The target was a periplasmic heavy metal sensor from an unclassified Ruegeria.

Target sequence: MNLLVIGLGIGIAWRHGPGRDHRPPPTAIALFLALPEQDRKILRDASHQGAREAGERGSHSMAAIVELLKARPFDPDRFAAHLQAQEAMRGQRLARMQQEMLSRIAAMSEDERVEYADRLTSLAGKSRHKPWRD

Starting minibinder sequence: MLIFFQILEKDDKVVIIYLYQENDGYKFDIRVYDENGNELKRDELPDLPPDQKDEVIEVARKQYLN

Modelled complex:
């Protein structure tokens, strides 16, 4: 499986999030768990940084909206740009997690990548949600 | 709409905290997975007294409400 296909799978899994039962697809969890501890730490740290960024910007977003609405004269282009920037920053945070996962996999040696694939196969055999057969 | 997720590991478990924006506000969800990727019920959090299971939720609350 090439890195482009792996990247699309990771992106779909993490951007969807849990469906109506609010859990990620089992593939995304297996991809994370098969990583070496050092790489899992990098992803955990990236997720903490992303959460901090989202919290800080979320707490200031209403104040910025109110300031733009009170402007004299009202500038609809600036207001629209603010809303678009908020959506773009959310997308960037989620995309960074995908790219970090891809970077860790791409940085593996051939032997490390084979071991990673073996760990994925082992995790799939131990999953309870659906048997991985054949 | 998913806003963000945060990954924690403790006692060989993976804990993922999700923040969603819904029509009536923000909503948190927490999922726990064992070392094999099987999802655990929230009352199966490892080695935590029952009152400390809410600590994980409170950490998520601090990240987005304080």
């Amino acid at each position: 499986m090439n890195l482009l296909v792996i990247g699309l799978g990771i992106g779909i899994a993490w951007r969807h999030g849990p469906g109506r039962d609010h859990r990620p697809p089992p593939t995304a969890i297996a991809l994370f768990l098969a990583l070496p501890e050092q790489d899992r730490k990098i992803l955990r740290d990236a997720s903490h940084q992303g959460a901090r960024e989202a919290g800080e910007r979320g707490s200031h977003s209403m104040a910025a909206i109110v300031e733009l609405l009170k402007a004299r004269p009202f500038d609809p282009d600036r207001f629209a740009a603010h809303l678009q920037a908020q959506e773009a920053m959310r997308g960037q945070r989620l995309a960074r997690m995908q790219q970090e996962m891809l970077s860790r996999i791409a940085a593996m040696s051939e032997d490390e990548r084979v071991e990673y694939a073996d760990r994925l196969t082992s995790l799939a055999g131990k999953s309870r949600h659906k048997p991985w057969r054949d | 709409m998913l806003i963000f997720f945060q990954i924690l590991e403790k006692d060989d478990k993976v804990v993922i905290i999700y923040l969603y924006q819904e029509n009536d506000g923000y909503k948190f969800d927490i999922r726990v997975y064992d070392e094999n990727g099987n999802e655990l019920k929230r009352d199966e959090l490892p080695d935590l007294p029952p009152d400390q299971k809410d600590e994980v939720i409170e950490v998520a609350r601090k990240q987005y409400l304080n």

All structures and binding effects were computed with a model, and none was measured.

The first mutant, Phe5Ala/Leu8Val/Tyr20Arg, was predicted to bind far worse than the starting binder, which remained the parent sequence. Phe5, on the binder's first strand, had rested against target Trp14, Leu94 and Met97, while binder Tyr20 had met target Pro18 and His22. Binder Leu8 had only grazed the target. The mutant could not be placed reliably, but removing a ring from a hydrophobic cluster was a plausible cost.

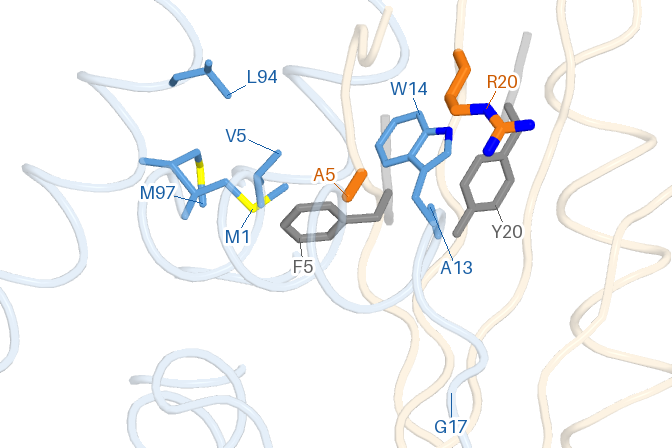
Phe5Ala and Tyr20Arg, with old side chains in gray, new ones in orange, and target residues including Trp14, Leu94 and Met97 in blue. The close-ups each come from a single predicted structure, whose polar contacts are dashed; a bond that most other predictions lack is treated as absent in the text.

Predicted affinity fell sharply with Leu2Pro/Val14Ala/Glu35Asp/Glu39Asp. In the parent sequence, Leu2 made a backbone hydrogen bond to target Arg90, Val14 lay against target Phe32 and Leu33, and Glu39 formed a salt bridge with target Arg23. Proline lacks an amide hydrogen and fits strands poorly, and alanine covers less surface than valine. Either might have contributed, though no dependable complex emerged to show it.

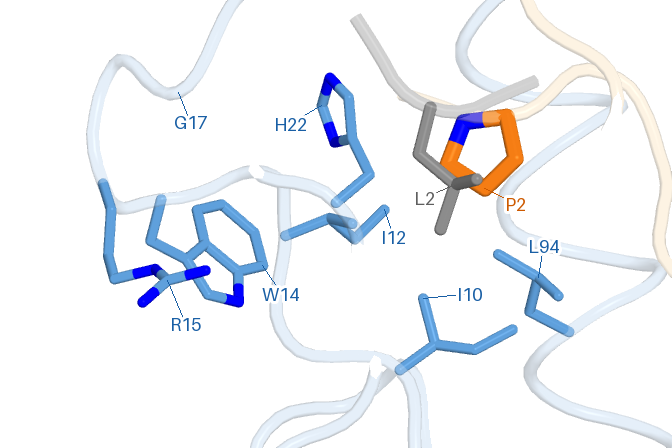
Leu2Pro, shown with target Trp14, Arg15 and Leu94.

Tyr18Leu/Gly37Lys/Tyr64Ile was predicted to bind more weakly. Binder Tyr18 had contacted target Pro18 and Pro24, the loop residue Gly37 had brushed target Ile29 and Leu33, and Tyr64 in the helix had no lasting partner. The mutant's position was uncertain, so the loss of aromatic packing on proline and the arrival of a charge beside nonpolar residues were only possible explanations.

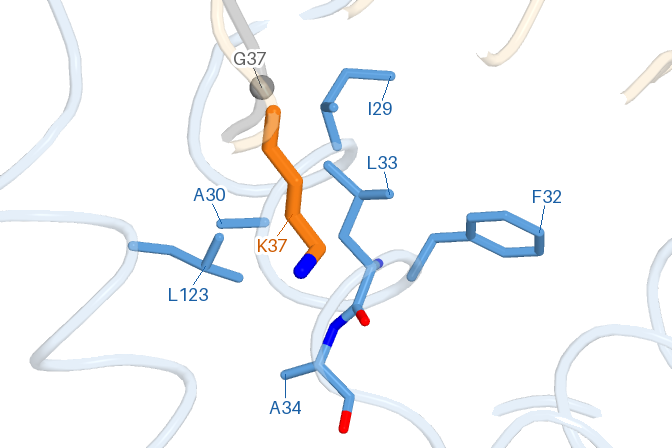
Gly37Lys laid onto the parent's pose, with target Ile29, Phe32 and Leu33.

The mutations Phe4Arg/Glu9Lys/Glu39Arg were predicted to destabilize the complex severely. Both binder glutamates had formed salt bridges, Glu9 with target Arg40 and Arg44, and Glu39 with target Arg23. Binder Phe4 had covered target Ala51. No trustworthy arrangement was found, but added positive charge seemed a poor match for a surface so rich in arginine.

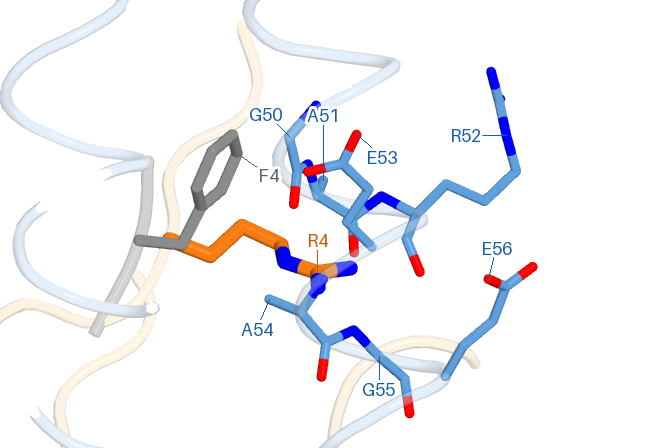
Phe4Arg superimposed on the parent's pose, with target Ala51, Arg52 and Ala54.

For Phe4Pro/Asn38Asp/Glu39Gly, the prediction was much weaker binding. The mutant gave up the ring that lay on target Ala51 and the acid that paired with target Arg23, and proline probably distorted the first strand. An aspartate at binder position 38 might have suited the neighboring target Arg128, but the model was too uncertain to show such a pairing.

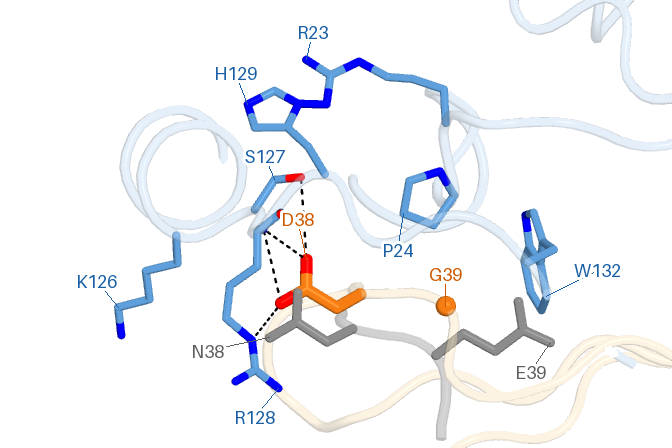
Asn38Asp and Glu39Gly, with target Arg23, Lys126 and Arg128.

Phe5Leu/Tyr33Arg was predicted to be very harmful. Binder Tyr33, on the third strand, had leaned on target Ile29, a nonpolar partner ill suited to arginine. Leucine kept binder position 5 hydrophobic but offered less surface to target Trp14, Leu94 and Met97. The two effects could not be separated, and the new contacts were unresolved.

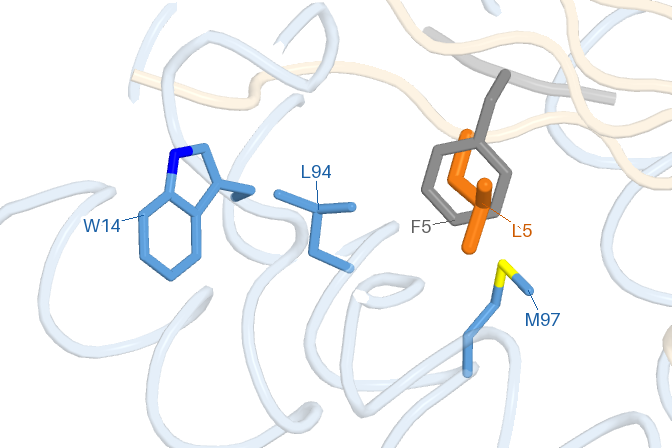
Phe5Leu, with target Trp14, Leu94 and Met97.

With Phe4Ile/Leu8Asn, predicted affinity fell. Binder Phe4 had sat on target Ala51, whereas Leu8 had made only glancing contact with target Arg44. Isoleucine favors strands but lacks a flat ring to lay over a small helical residue, and asparagine is a weaker strand former than leucine. Both readings were tentative, since the mutant had no well-defined binding mode.

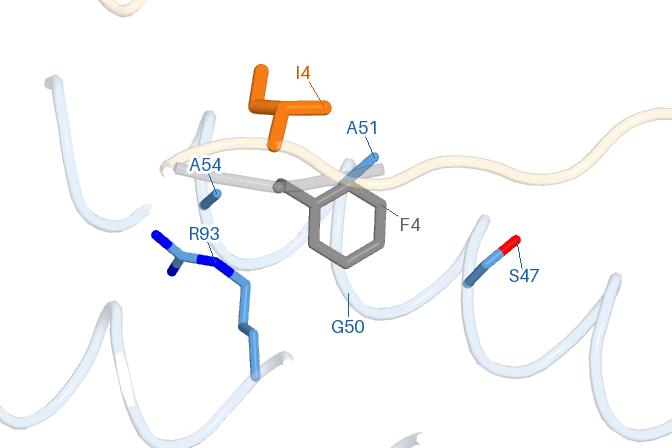
Phe4Ile, with target Ser47, Ala51 and Ala54.

The mutant Arg31Ser/Tyr33Leu/Tyr64Val was predicted to bind much worse. Binder Arg31 had hydrogen bonded to the backbone of target Asp21 and lain along target Arg23, while Tyr33 had covered target Ile29. Shortening both might have thinned the third strand's contact surface. The mutant could not be positioned with confidence, and an effect of Tyr64Val on the binder's own helix was also possible.

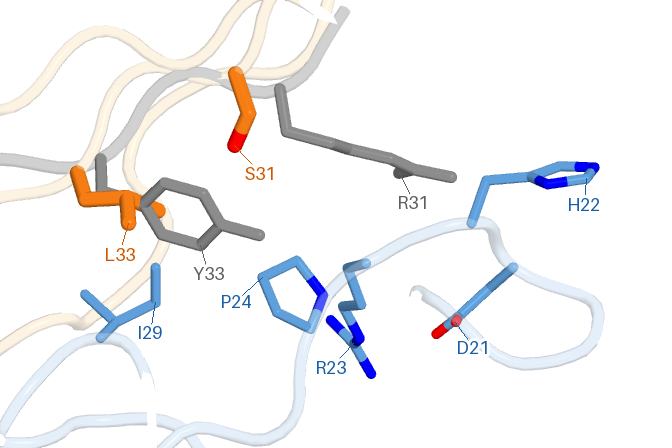
Tyr33Leu and Arg31Ser laid onto the parent's pose, with target Asp21, Arg23 and Ile29.

Weaker binding was predicted for Tyr20Arg/Glu35Arg/Glu39Asp/Gln63Glu. Binder Glu35 and Gln63 had hardly reached the target, so the clearest changes were the removal of the ring beside target Pro18 and His22 and the shortening of the acid facing target Arg23. The new arginines might also have been repelled by this basic surface, although no reliable structure supported that idea.

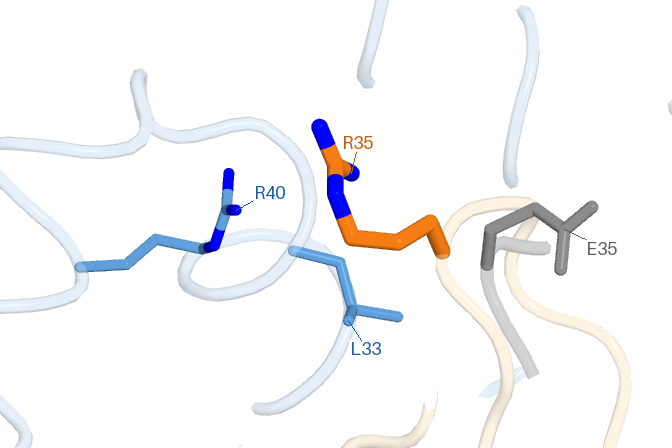
Glu35Arg, with target Leu33 and Arg40.

Leu2Tyr/Ile7Met/Asp29His/Glu35Phe brought a large drop in predicted affinity. The first two mutations fell on binder residues that combined backbone hydrogen bonds with packing: Leu2 bonded to target Arg90 and touched Leu94, while Ile7 bonded to target Ser47 and nestled against Phe32 and Arg44. Differently shaped side chains could have pushed this strand out of alignment, but the mutant's placement was left undetermined.

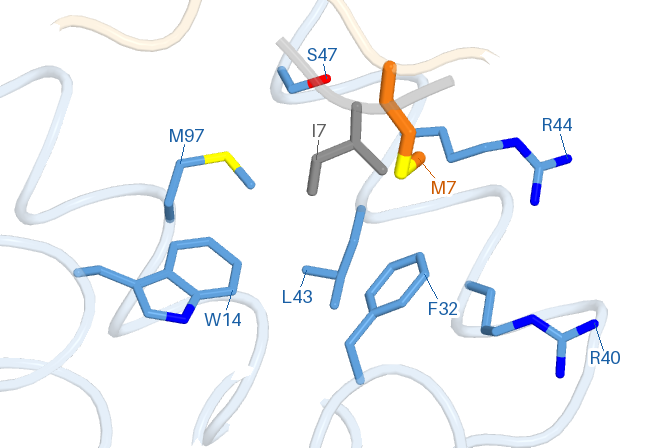
Ile7Met superimposed on the parent's pose, with target Phe32, Arg44 and Ser47.

Phe28Tyr/Glu35Met/Glu39Leu was predicted to bind better and became the parent sequence. Where binder Glu35 had only skimmed target Leu33 and Leu123, Met35 settled against target Leu33 and Arg40. A flexible nonpolar chain suits both a leucine and the aliphatic stem of an arginine, making it a likely contributor, though it was not tested alone. Neither Tyr28 nor Leu39 of the binder held a steady contact, so the salt bridge to target Arg23 was dispensable in this combination.

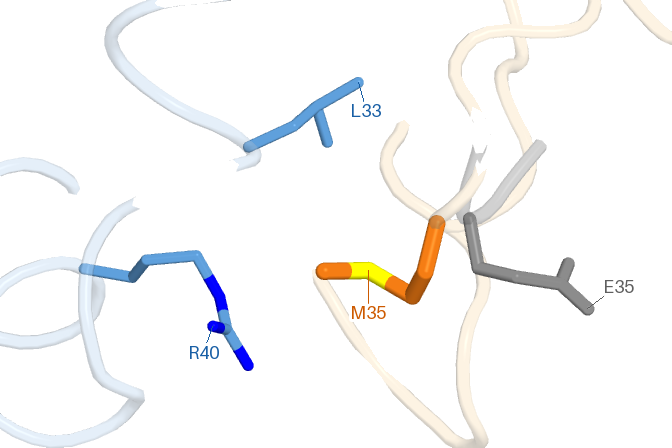
Glu35Met, with target Leu33 and Arg40.

Relative to the new parent sequence, Leu8Ala/Arg31Lys was predicted to destabilize the complex. Binder Arg31 had contacted target Pro18 and hydrogen bonded to the backbone of target Gly19. Lys31 kept the charge but neither interaction, and the binder shifted. Binder Ala8 grazed target Arg44 just as leucine had. The lost contacts were the visible difference, but the shift or the poorer strand propensity of alanine could also have mattered.

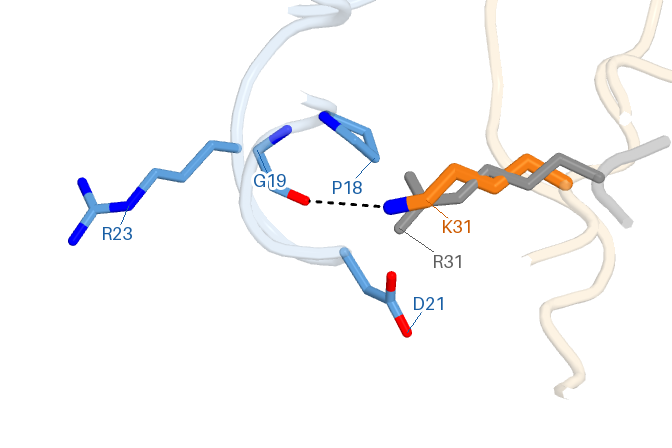
Arg31Lys, with target Pro18, Gly19 and Asp21.

Predicted affinity declined for Phe5Ile/Glu9Gln/Tyr20Phe/Glu44Arg. In a shifted pose, binder Ile5 kept target Met97 and reached Ile10, but lost Trp14, Ser47 and Leu94. Binder Gln9 hydrogen bonded to target Glu37 and Arg44 in place of the salt bridges to Arg40 and Arg44. The other two mutated residues made little or no contact. New contacts from binder Asn36 to target Lys126 and from binder Lys53 to target Arg52 apparently did not make up for the missing ring and charge pairs.

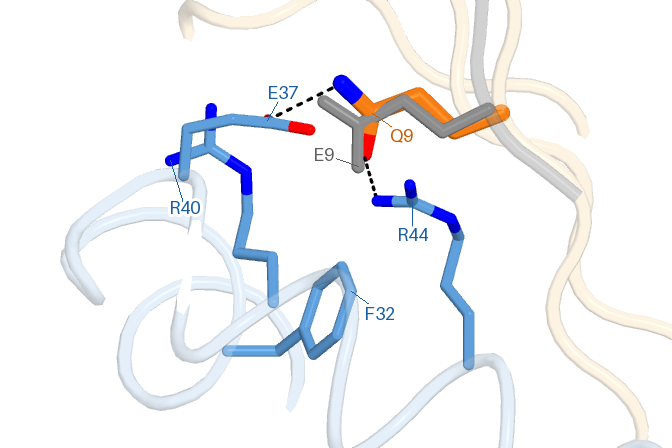
Glu9Gln, with target Glu37, Arg40 and Arg44.

Leu2Val/Gln6Lys/Val14Ala/Lys27Asn was predicted to bind far more weakly. Binder Gln6 had lain against target His48 and Ala51, which offered lysine no acidic partner, and Val14Ala again trimmed the side chain facing target Phe32 and Leu33. Removing binder Lys27 should have eased repulsion from target Arg20, but any benefit was outweighed. Without a credible model of the complex, the cause stayed open.

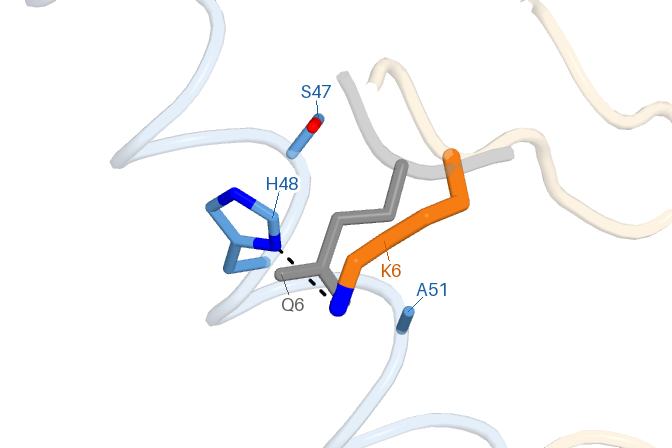
Gln6Lys, with target Ser47, His48 and Ala51.

The combination Glu22Gln/Arg31Gln/Tyr33Val/Arg42Tyr was predicted to be harmful. Binder Arg42 had hydrogen bonded to target His22 and the backbone of target Arg20, whereas Tyr42 barely reached that region. Binder Gln31 exchanged target Pro18 and Gly19 for Pro24, and binder Val33 kept target Ile29 while trading Pro25 for Leu33. Binder position 22 stayed out of contact. The lost hydrogen bonds or the smaller side chain at position 33 might have outweighed a new bond from binder Asn36 to target Lys126.

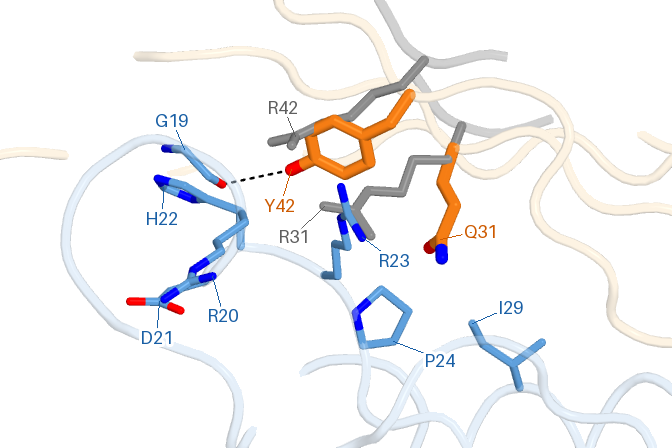
Arg42Tyr and Arg31Gln, with target Arg20, His22 and Pro24.

Predicted affinity rose with Gln6Ile/Asn36Asp, and both mutations were carried forward. Binder Asn36 had only brushed target Leu123, but Asp36 formed a salt bridge with target Lys126. Binder Ile6 kept the contacts with target His48 and Ala51, using a more hydrophobic side chain that favors strands. Either mutation could have helped, and the gain came even though binder Met35 lost its contact with target Arg40.

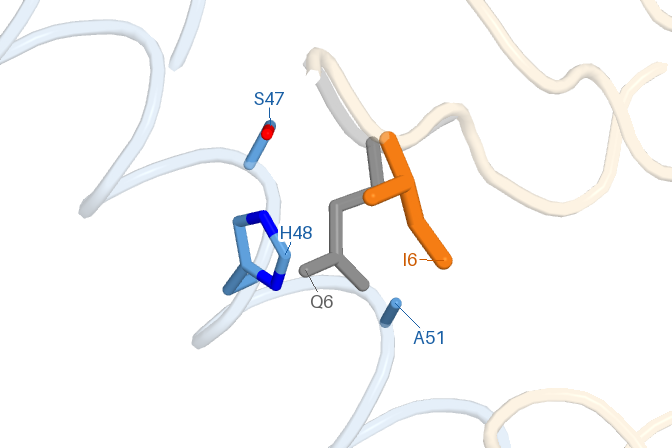
Gln6Ile, with target Ser47, His48 and Ala51.

Met1Ser/Arg31Gln/Asp43Ser/Asp51Glu was predicted to bind more tightly than that parent sequence and was kept. Binder Ser1 retained little of methionine's packing on target Arg90, and Gln31 gave up arginine's contacts with target Pro18, His22, Arg23 and Pro24. Binder positions 43 and 51 had no steady partner before or after. The binder shifted and its Met35 regained target Arg40, but otherwise the contacts did not explain the gain. Arg31 was evidently not essential in this background.

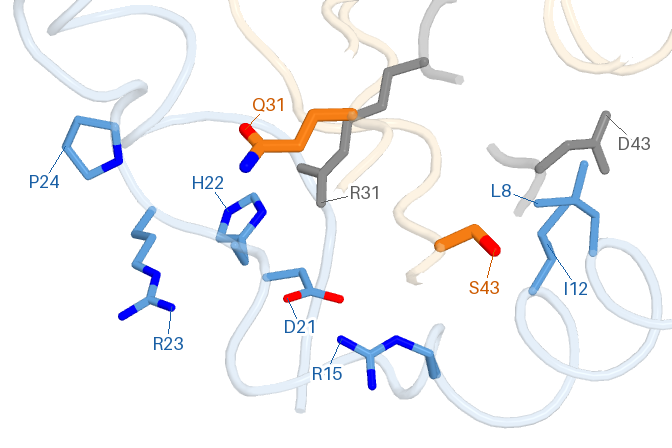
Arg31Gln and Asp43Ser, with target Arg15, His22, Arg23 and Pro24.

This mutant was the best design overall and was predicted to bind far better than the starting binder. It carried Met1Ser/Gln6Ile/Phe28Tyr/Arg31Gln/Glu35Met/Asn36Asp/Glu39Leu/Asp43Ser/Asp51Glu, and its interface was modelled with confidence.

Final sequence: SLIFFIILEKDDKVVIIYLYQENDGYKYDIQVYDMDGNLLKRSELPDLPPEQKDEVIEVARKQYLN

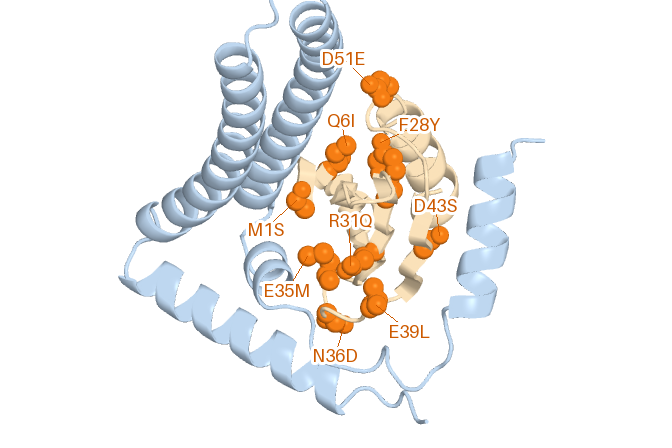
The final complex, with the target in pale blue, the binder in pale orange, and side chains that differ from the start as orange spheres.

The predictions favored a binder whose first strand lay along the target's helices, with backbone hydrogen bonds from Leu2 to target Arg90, from Ile3 to target Arg93, and from Ile7 to target Ser47 and His48. The preferred side chains there were hydrophobic: Phe4 over target Ala51 and Ala54, Phe5 against target Ser47 and Met97, Ile6 on target His48 and Ala51, and Ile7 by target Phe32. Binder Val14, Ile16, Tyr33 and Met35 supplied nonpolar or aromatic cover for the patch formed by target Ile29, Phe32 and Leu33.

Around that core, the predictions favored acids facing the target's basic residues: binder Glu9 with Arg40 and Arg44, Asp36 with Lys126, and Glu44 with Arg15. The contacts of binder Met1, Arg31 and Glu39 could be given up. Disfavored mutants put proline in the first strand, replaced Leu2 or Ile7, removed the rings at binder positions 4, 5 or 33, shrank Val14, neutralized or reversed Glu9, or added positive charge at the interface. Because every mutant carried several mutations, these preferences were inferred from combinations and not established for any single residue.